Designing a minibinder against the propionyl-CoA carboxylase gamma subunit

This site on the gamma subunit of propionyl-CoA carboxylase poses a mixed chemical problem: a strand offers backbone hydrogen bonds, while nonpolar side chains lie among charged ones that are costly to bury. A 94-residue binder meets it with two helices, a strand and their loops.

Target sequence: MVRKFRVVVNGKEYIVEVEEIGNVRKKEPAEKPAKEVSQKTVQEIPKEEPKPVVLEREKSSDQEEKLVKAPMAGIVLKVLVKEGQKVNVGDKLLVFEAMKMENELQSEFSGTVKEILVKEGDNIETGQILMKIV

Starting binder: SNYYRRRVRRIRRELRRAMQRMMRIRMRMLARGAEVRIYELPGGAQAQQQAQGQGEDPDPEINRLTRQLERALVRVTPLQFALPAAEAAVAANQ

Predicted complex (target, then binder):
């Protein structure tokens, strides 16, 4: 069965067709998978370059708000954080249903949740601002 | 019995991973200001609208992310279809 999707990016349309076949006959030893595990993850976090602190702490606009946006349309199932809660990159912020399964939305920012704009049961759309982190 | 349940768990895990990847791609597109929408077309709705072939966004990274999004859709969709069938097989066999 073939499914078709229309993907629109900045007004330009793309058609994606997906066919339900990808079963590979497992009995056929196709080729050996080459495993090249290369792992050079040198995470020397110490690359800290101490930017001399720019002395503007108390700026008028409080600071830049970071907007958490919905990556796709769906329904909020749970909100996992509260206003005032501190979060780090990767922390789970909420669970929403999209494409018939639960998806966890993780924060892309570190900071404190300033405002939560959705609640459980709300419908959300792609690009909708769900909460603000400062 | 256990075969069907293990298959369901495997499909769910793979689907979850594929969806997470698709979400990361979409968030990167959103972070660059792209508007992204995805619609499933009804089977047989063969409107010959003048599809704009693949456009080139002025931002080359958006073009690259768009290709990644298309591949992510190709990955996610078969898993979404396989899951209900695998779940039905569990019910039919216990």
């Amino acid at each position: 069965m073939v499914r078709k999707f229309r993907v629109v990016v900045n007004g330009k349309e793309y058609i994606v067709e997906v066919e339900e076949i990808g079963n590979v006959r497992k009995k056929e030893p196709a080729e050996k998978p080459a495993k090249e595990v290369s792992q050079k993850t040198v995470q020397e976090i110490p690359k800290e370059e101490p930017k001399p602190v720019v002395l503007e702490r108390e700026k008028s606009s409080d600071q830049e708000e970071k907007l958490v946006k919905a990556p796709m349309a769906g329904i909020v199932l749970k909100v996992l954080v509260k206003e005032g809660q501190k979060v780090n990159v990767g922390d789970k912020l909420l669970v929403f249903e999209a494409m018939k399964m639960e998806n966890e939305l993780q924060s892309e920012f570190s900071g404190t949740v300033k405002e939560i704009l959705v609640k459980e049961g709300d419908n959300i759309e792609t690009g909708q601002i769900l909460m603000k982190i400062v | 019995s256990n075969y069907y349940r293990r298959r369901v768990r495997r499909i769910r895990r793979e689907l979850r991973r594929a969806m997470q990847r698709m979400m990361r791609i979409r968030m990167r597109m959103l972070a660059r200001g792209a508007e992204v929408r995805i619609y499933e077309l009804p089977g047989g709705a063969q409107a010959q609208q003048q599809a704009q072939g693949q456009g080139e966004d002025p931002d080359p990274e958006i073009n690259r992310l768009t290709r990644q999004l298309e591949r992510a859709l190709v990955r996610v969709t078969p898993l979404q279809f396989a899951l209900p069938a695998a779940e039905a097989a569990v019910a039919a066999n216990q």

All structures and outcomes here reflect how a computational model sees the interface, and none is a laboratory measurement. Each round swaps binder residues in the parent sequence, the best design so far.

Round 1. Loop residue D57 hydrogen-bonds to target N10, and P78 in helix 2 rests on target V18. What do D57Q and P78R do?

Prediction: Computed binding rises sharply, and both swaps enter the parent sequence. In a shifted pose, Q57 hydrogen-bonds to target V9, N10 and Y14, while R78 only grazes V18. Either swap could be responsible.

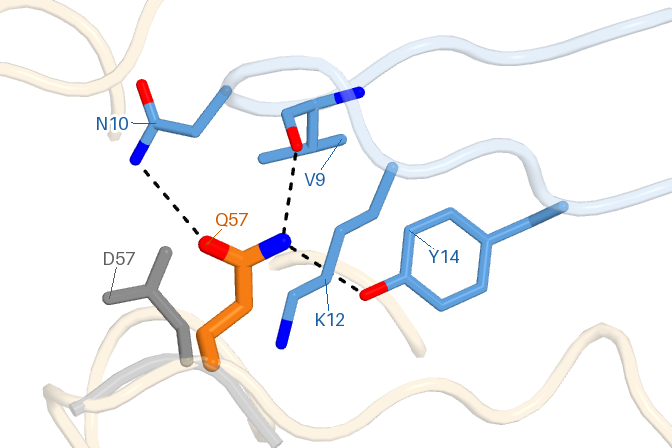
D57Q beside target V9, N10, K12 and Y14, with the old side chain gray, the new one orange and target residues blue. Each close-up shows one of several predicted models, with close polar atoms joined by dashes; a bond that most other predictions lack is treated as absent in the text.

Round 2. Strand residue E40 forms a salt bridge with target R3, and E70 in helix 2 touches target V16. How do E40Y and E70G fare?

Prediction: The variant ranks lower. Y40 lies against target R3 and F5 without pairing charges, and G70 hardly reaches V16. The missing salt bridge and the missing side chain may both matter.

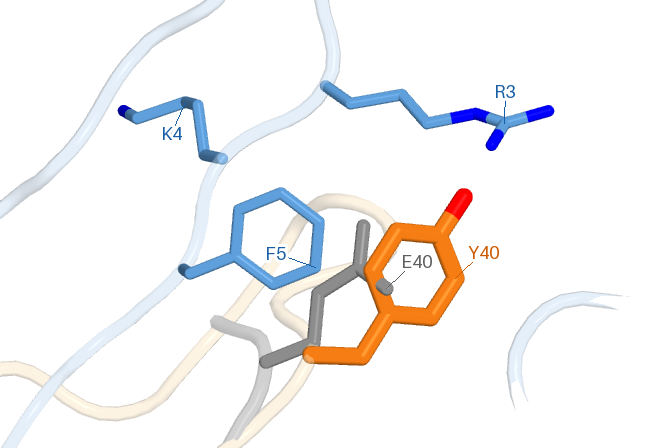
E40Y with target R3, K4 and F5.

Round 3. Loop residue E35 bonds to target N10 and K69, while L73 in helix 2 covers target F5 and V16. What follows from E35D and L73A?

Prediction: Computed binding falls steeply, and no reliable pose emerges. Alanine may leave the nonpolar patch uncovered, though the shorter acid could contribute.

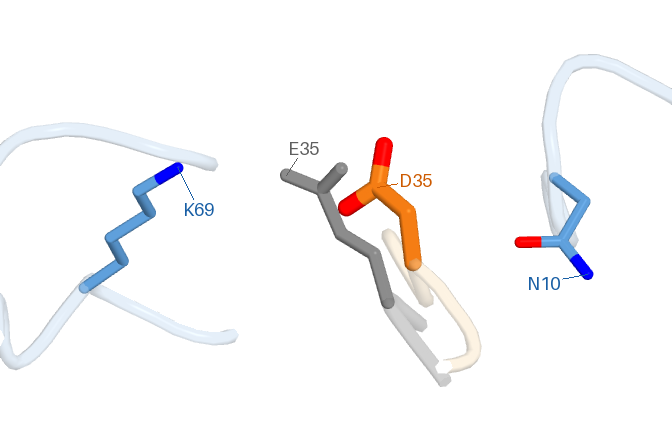
E35D with target N10 and K69.

Round 4. R16 in helix 1 grazes target M101, and loop residue Q49 grazes target E13. What about R16W and Q49R?

Prediction: This is a poorer predicted binder. W16 meets target E104, and R49 finds no lasting partner. Contacts rearrange along helix 1, perhaps unfavorably.

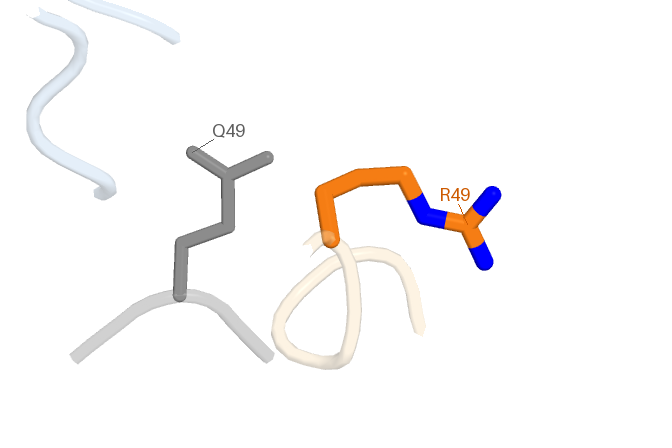
Q49R, with no target residue near enough to draw.

Round 5. The backbone of loop residue E56 hydrogen-bonds to target K12, and R67 in helix 2 brushes target Y14. How do E56D and R67M compare?

Prediction: The pair is predicted to be harmless, but is not kept. D56 skims target K12 and Y14, and M67 has no steady contact, suggesting peripheral roles.

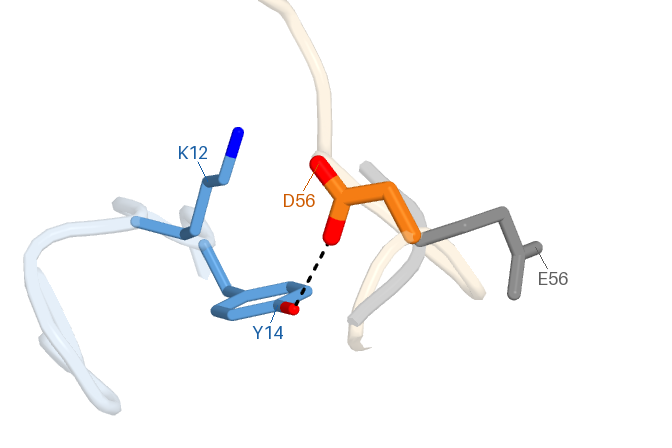
E56D with target K12 and Y14.

Round 6. M27 in helix 1 touches target E108, while F81 in helix 2 lies among target M1, R3 and V18 through E20. What do M27H and F81W bring?

Prediction: Computed binding goes down. H27 only brushes target G90 and Q106, and W81 loses target M1. Either ring may fit less well than the side chain it replaces.

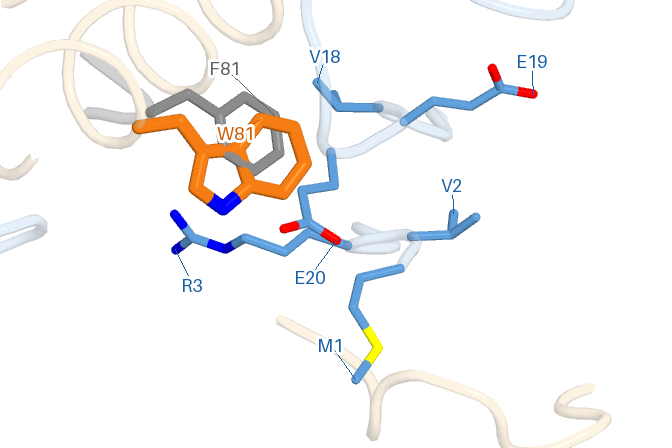
F81W with target M1, R3, V18 and E20.

Round 7. Binder E35 bonds to target N10 and K69, and binder Q57 to target V9, N10 and Y14. Where do E35R and Q57E rank?

Prediction: They rank about level with the parent sequence, which stays. The pose is different, with R35 pairing with target E108 and E57 lacking a steady partner, so the tie says little about the original contacts.

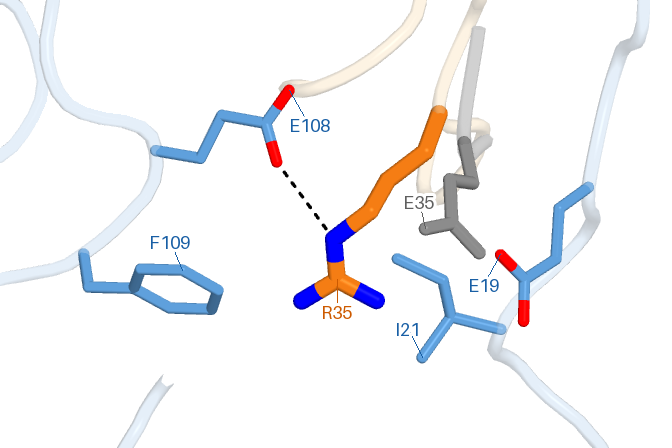
E35R with target E19, I21, E108 and F109.

Round 8. In helix 1, R16 skims target M101, while R26 touches target P71 and hydrogen-bonds to the K69 backbone. What happens with R16L and R26K?

Prediction: The variant ranks far lower. The pose shifts, L16 meets target Q106, and K26 bonds to target T126. Binder M19 and M23 lose target M101 and M72 respectively, a possible cost despite new contacts elsewhere.

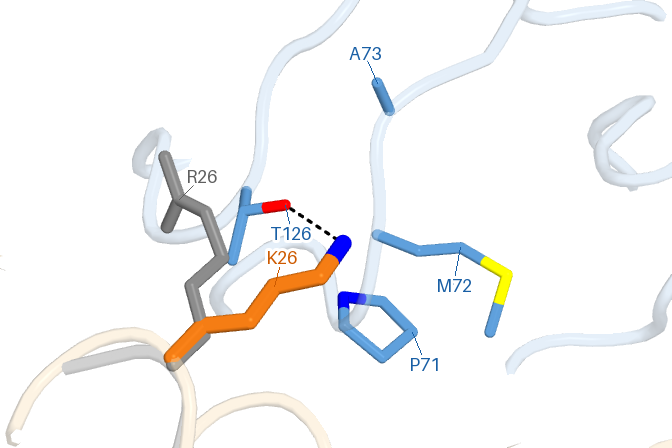
R26K with target P71, M72, A73 and T126.

Round 9. Strand residues I38 and Y39 pair backbones with target P71 and R6 respectively, and Y39 also touches target V8 and T126. What do I38E and Y39A do?

Prediction: They are predicted to be very harmful. The binder sits differently, and neither new residue holds a contact. The original side chains probably help position the strand for backbone pairing.

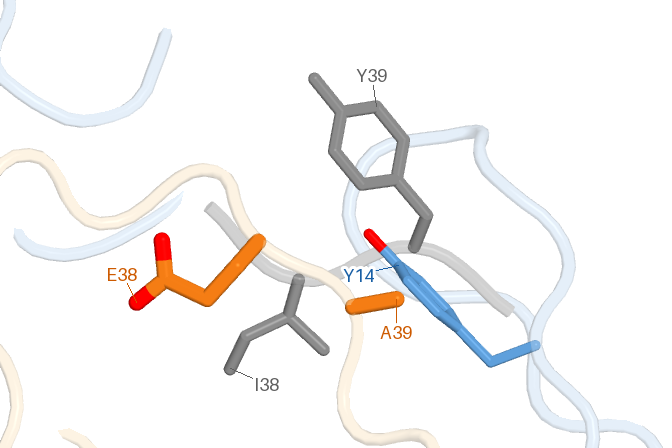
I38E and Y39A with target Y14.

Round 10. Binder E40 pairs with target R3, and binder Q57 bonds to target V9, N10 and Y14. How do E40Q and Q57A fare?

Prediction: They come out behind in the prediction. In another pose, Q40 rests on target Y14 and A57 grazes target R3. As in round 2, removing the charge at position 40 may contribute.

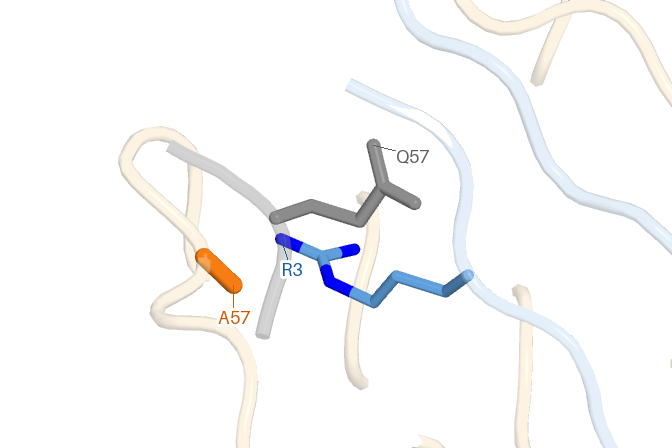
Q57A with target R3.

Round 11. Strand residue V36 brushes target V8, and binder E70 rests on target V16. What follows from V36E and E70L?

Prediction: This better predicted binder becomes the parent sequence. The pose shifts, E36 touches target V9, and L70 spans target V7, Y14 and V16. Leucine plausibly suits that largely nonpolar patch better than glutamate or glycine, although its effect is not isolated.

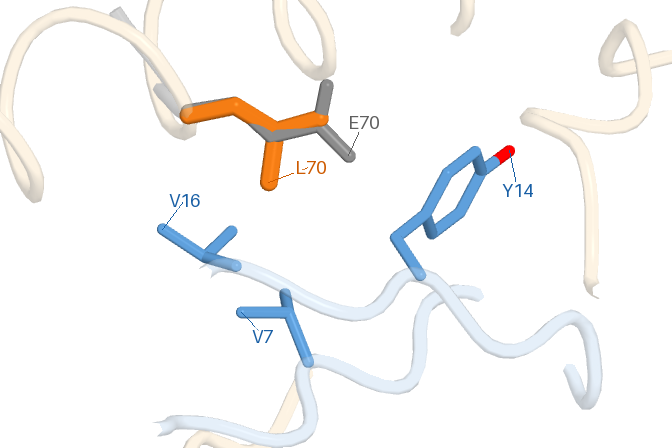
E70L with target V7, Y14 and V16.

Round 12. Binder M27 now lies against target K69 and P71, and the binder's E56 backbone bonds to target K12. What about M27Q and E56L?

Prediction: The pair ranks lower. Q27 hydrogen-bonds to target E108, while L56 scarcely reaches target K12. Together with round 6, this hints that position 27 prefers methionine to polar residues.

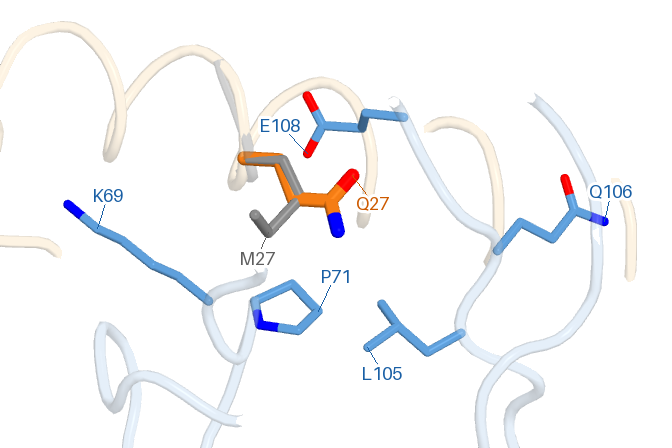
M27Q with target K69, P71 and E108.

Round 13. In helix 2, Q80 hydrogen-bonds to target R3 and M99, and F81 touches target M1, R3, V18 and E20. Where do Q80L and F81E rank?

Prediction: They rank far lower. L80 touches target M99 but loses both hydrogen bonds. E81 forms a salt bridge with target R3, yet sits near target E20, where repulsion and lost packing may outweigh that gain.

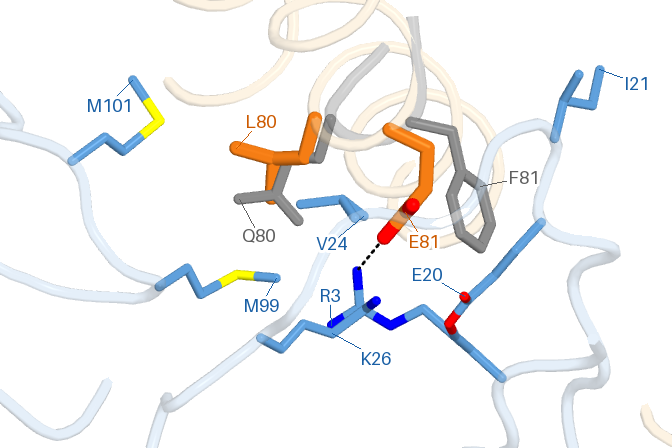
Q80L and F81E with target R3, E20 and M99.

Round 14. Binder E36 touches target V9, and binder L73 sits against target F5, V16 and M99. What do E36R and L73F bring?

Prediction: The result is a much poorer predicted binder, with no dependable pose. Alongside round 3, this suggests that position 73 needs leucine's size and shape, though both rounds include a second swap.

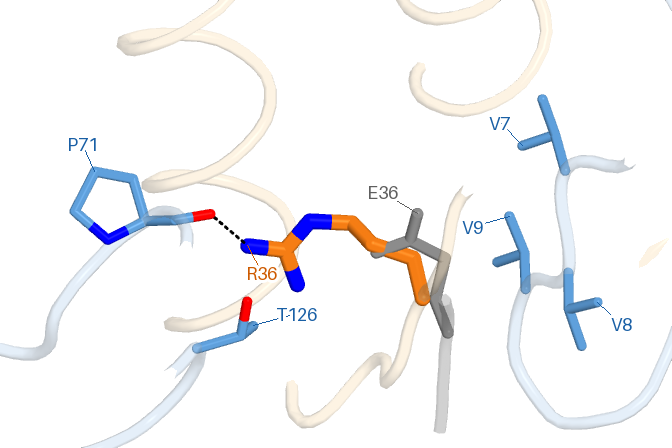
E36R with target V7, V8, V9, P71 and T126.

Round 15. Loop residue Q50 skims target I15 and E17, and T77 in helix 2 contacts target R3, F5 and V18. How do Q50N and T77L compare?

Prediction: Computed binding drops. N50 makes only glancing contacts, and L77 keeps target F5 and V18 but loses R3. The smaller, polar threonine may better suit this charged border.

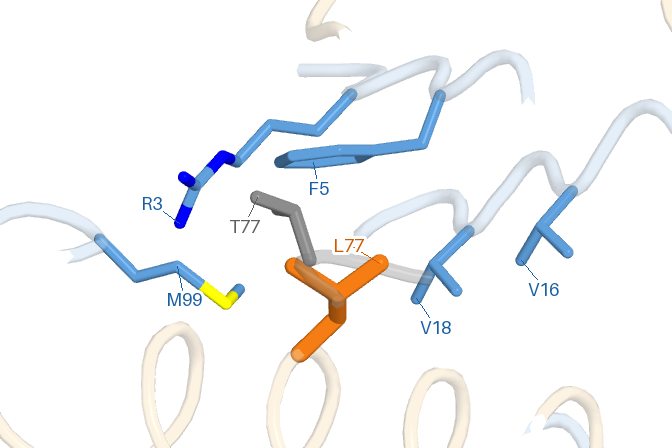
T77L with target R3, F5 and V18.

Round 16. Binder R26 now hydrogen-bonds to target P71 and T126, and binder Q57 to target V9 and Y14. What happens with R26I and Q57D?

Prediction: The pair comes out ahead in the prediction and is kept. In a shifted pose, I26 rests on target P71 and the restored D57 bonds to target N10. Nonpolar contact with proline may make up for arginine's hydrogen bonds, and Q57 appears dispensable.

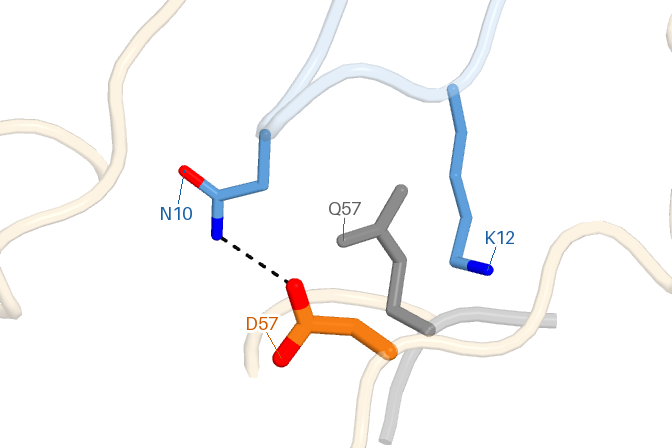
Q57D with target N10 and K12.

The best design is that of round 16, which carries R26I, V36E, E70L and P78R and ranks far above the start.

Final binder: SNYYRRRVRRIRRELRRAMQRMMRIIMRMLARGAEERIYELPGGAQAQQQAQGQGEDPDPEINRLTRQLLRALVRVTRLQFALPAAEAAVAANQ

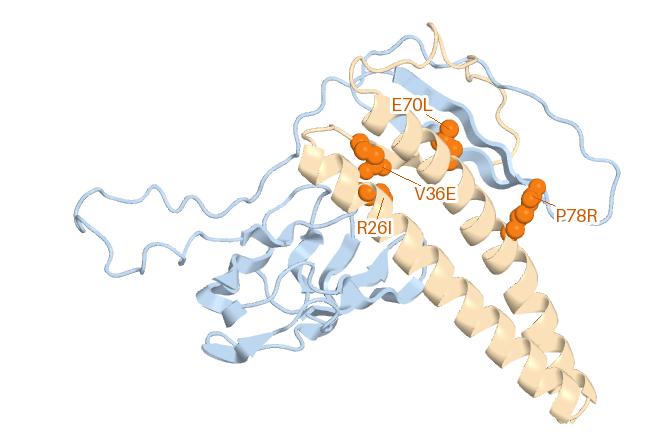
The final complex, with the target pale blue, the binder pale orange and side chains that differ from the start as orange spheres.

The predictions favor a binder whose residues 35, 37, 39 and 41 pair backbones with target N10, V8, R6 and K4, with I38 and Y39 retained and an acid at 40 facing target R3. In helix 2, they favor leucines at 70 and 73 over target F5, V7, Y14 and V16, followed by compact T77, hydrogen-bonding Q80 and aromatic F81. In helix 1, they favor nonpolar M19, M23, I26 and M27 against the surface around target P71, F96 and M99.

Because the swaps come in pairs, each preference remains an inference. The predictions argue against resizing binder L73, making position 27 polar, enlarging 77 or 81, replacing I38 and Y39 with charged or tiny residues, and placing an acid beside target E20.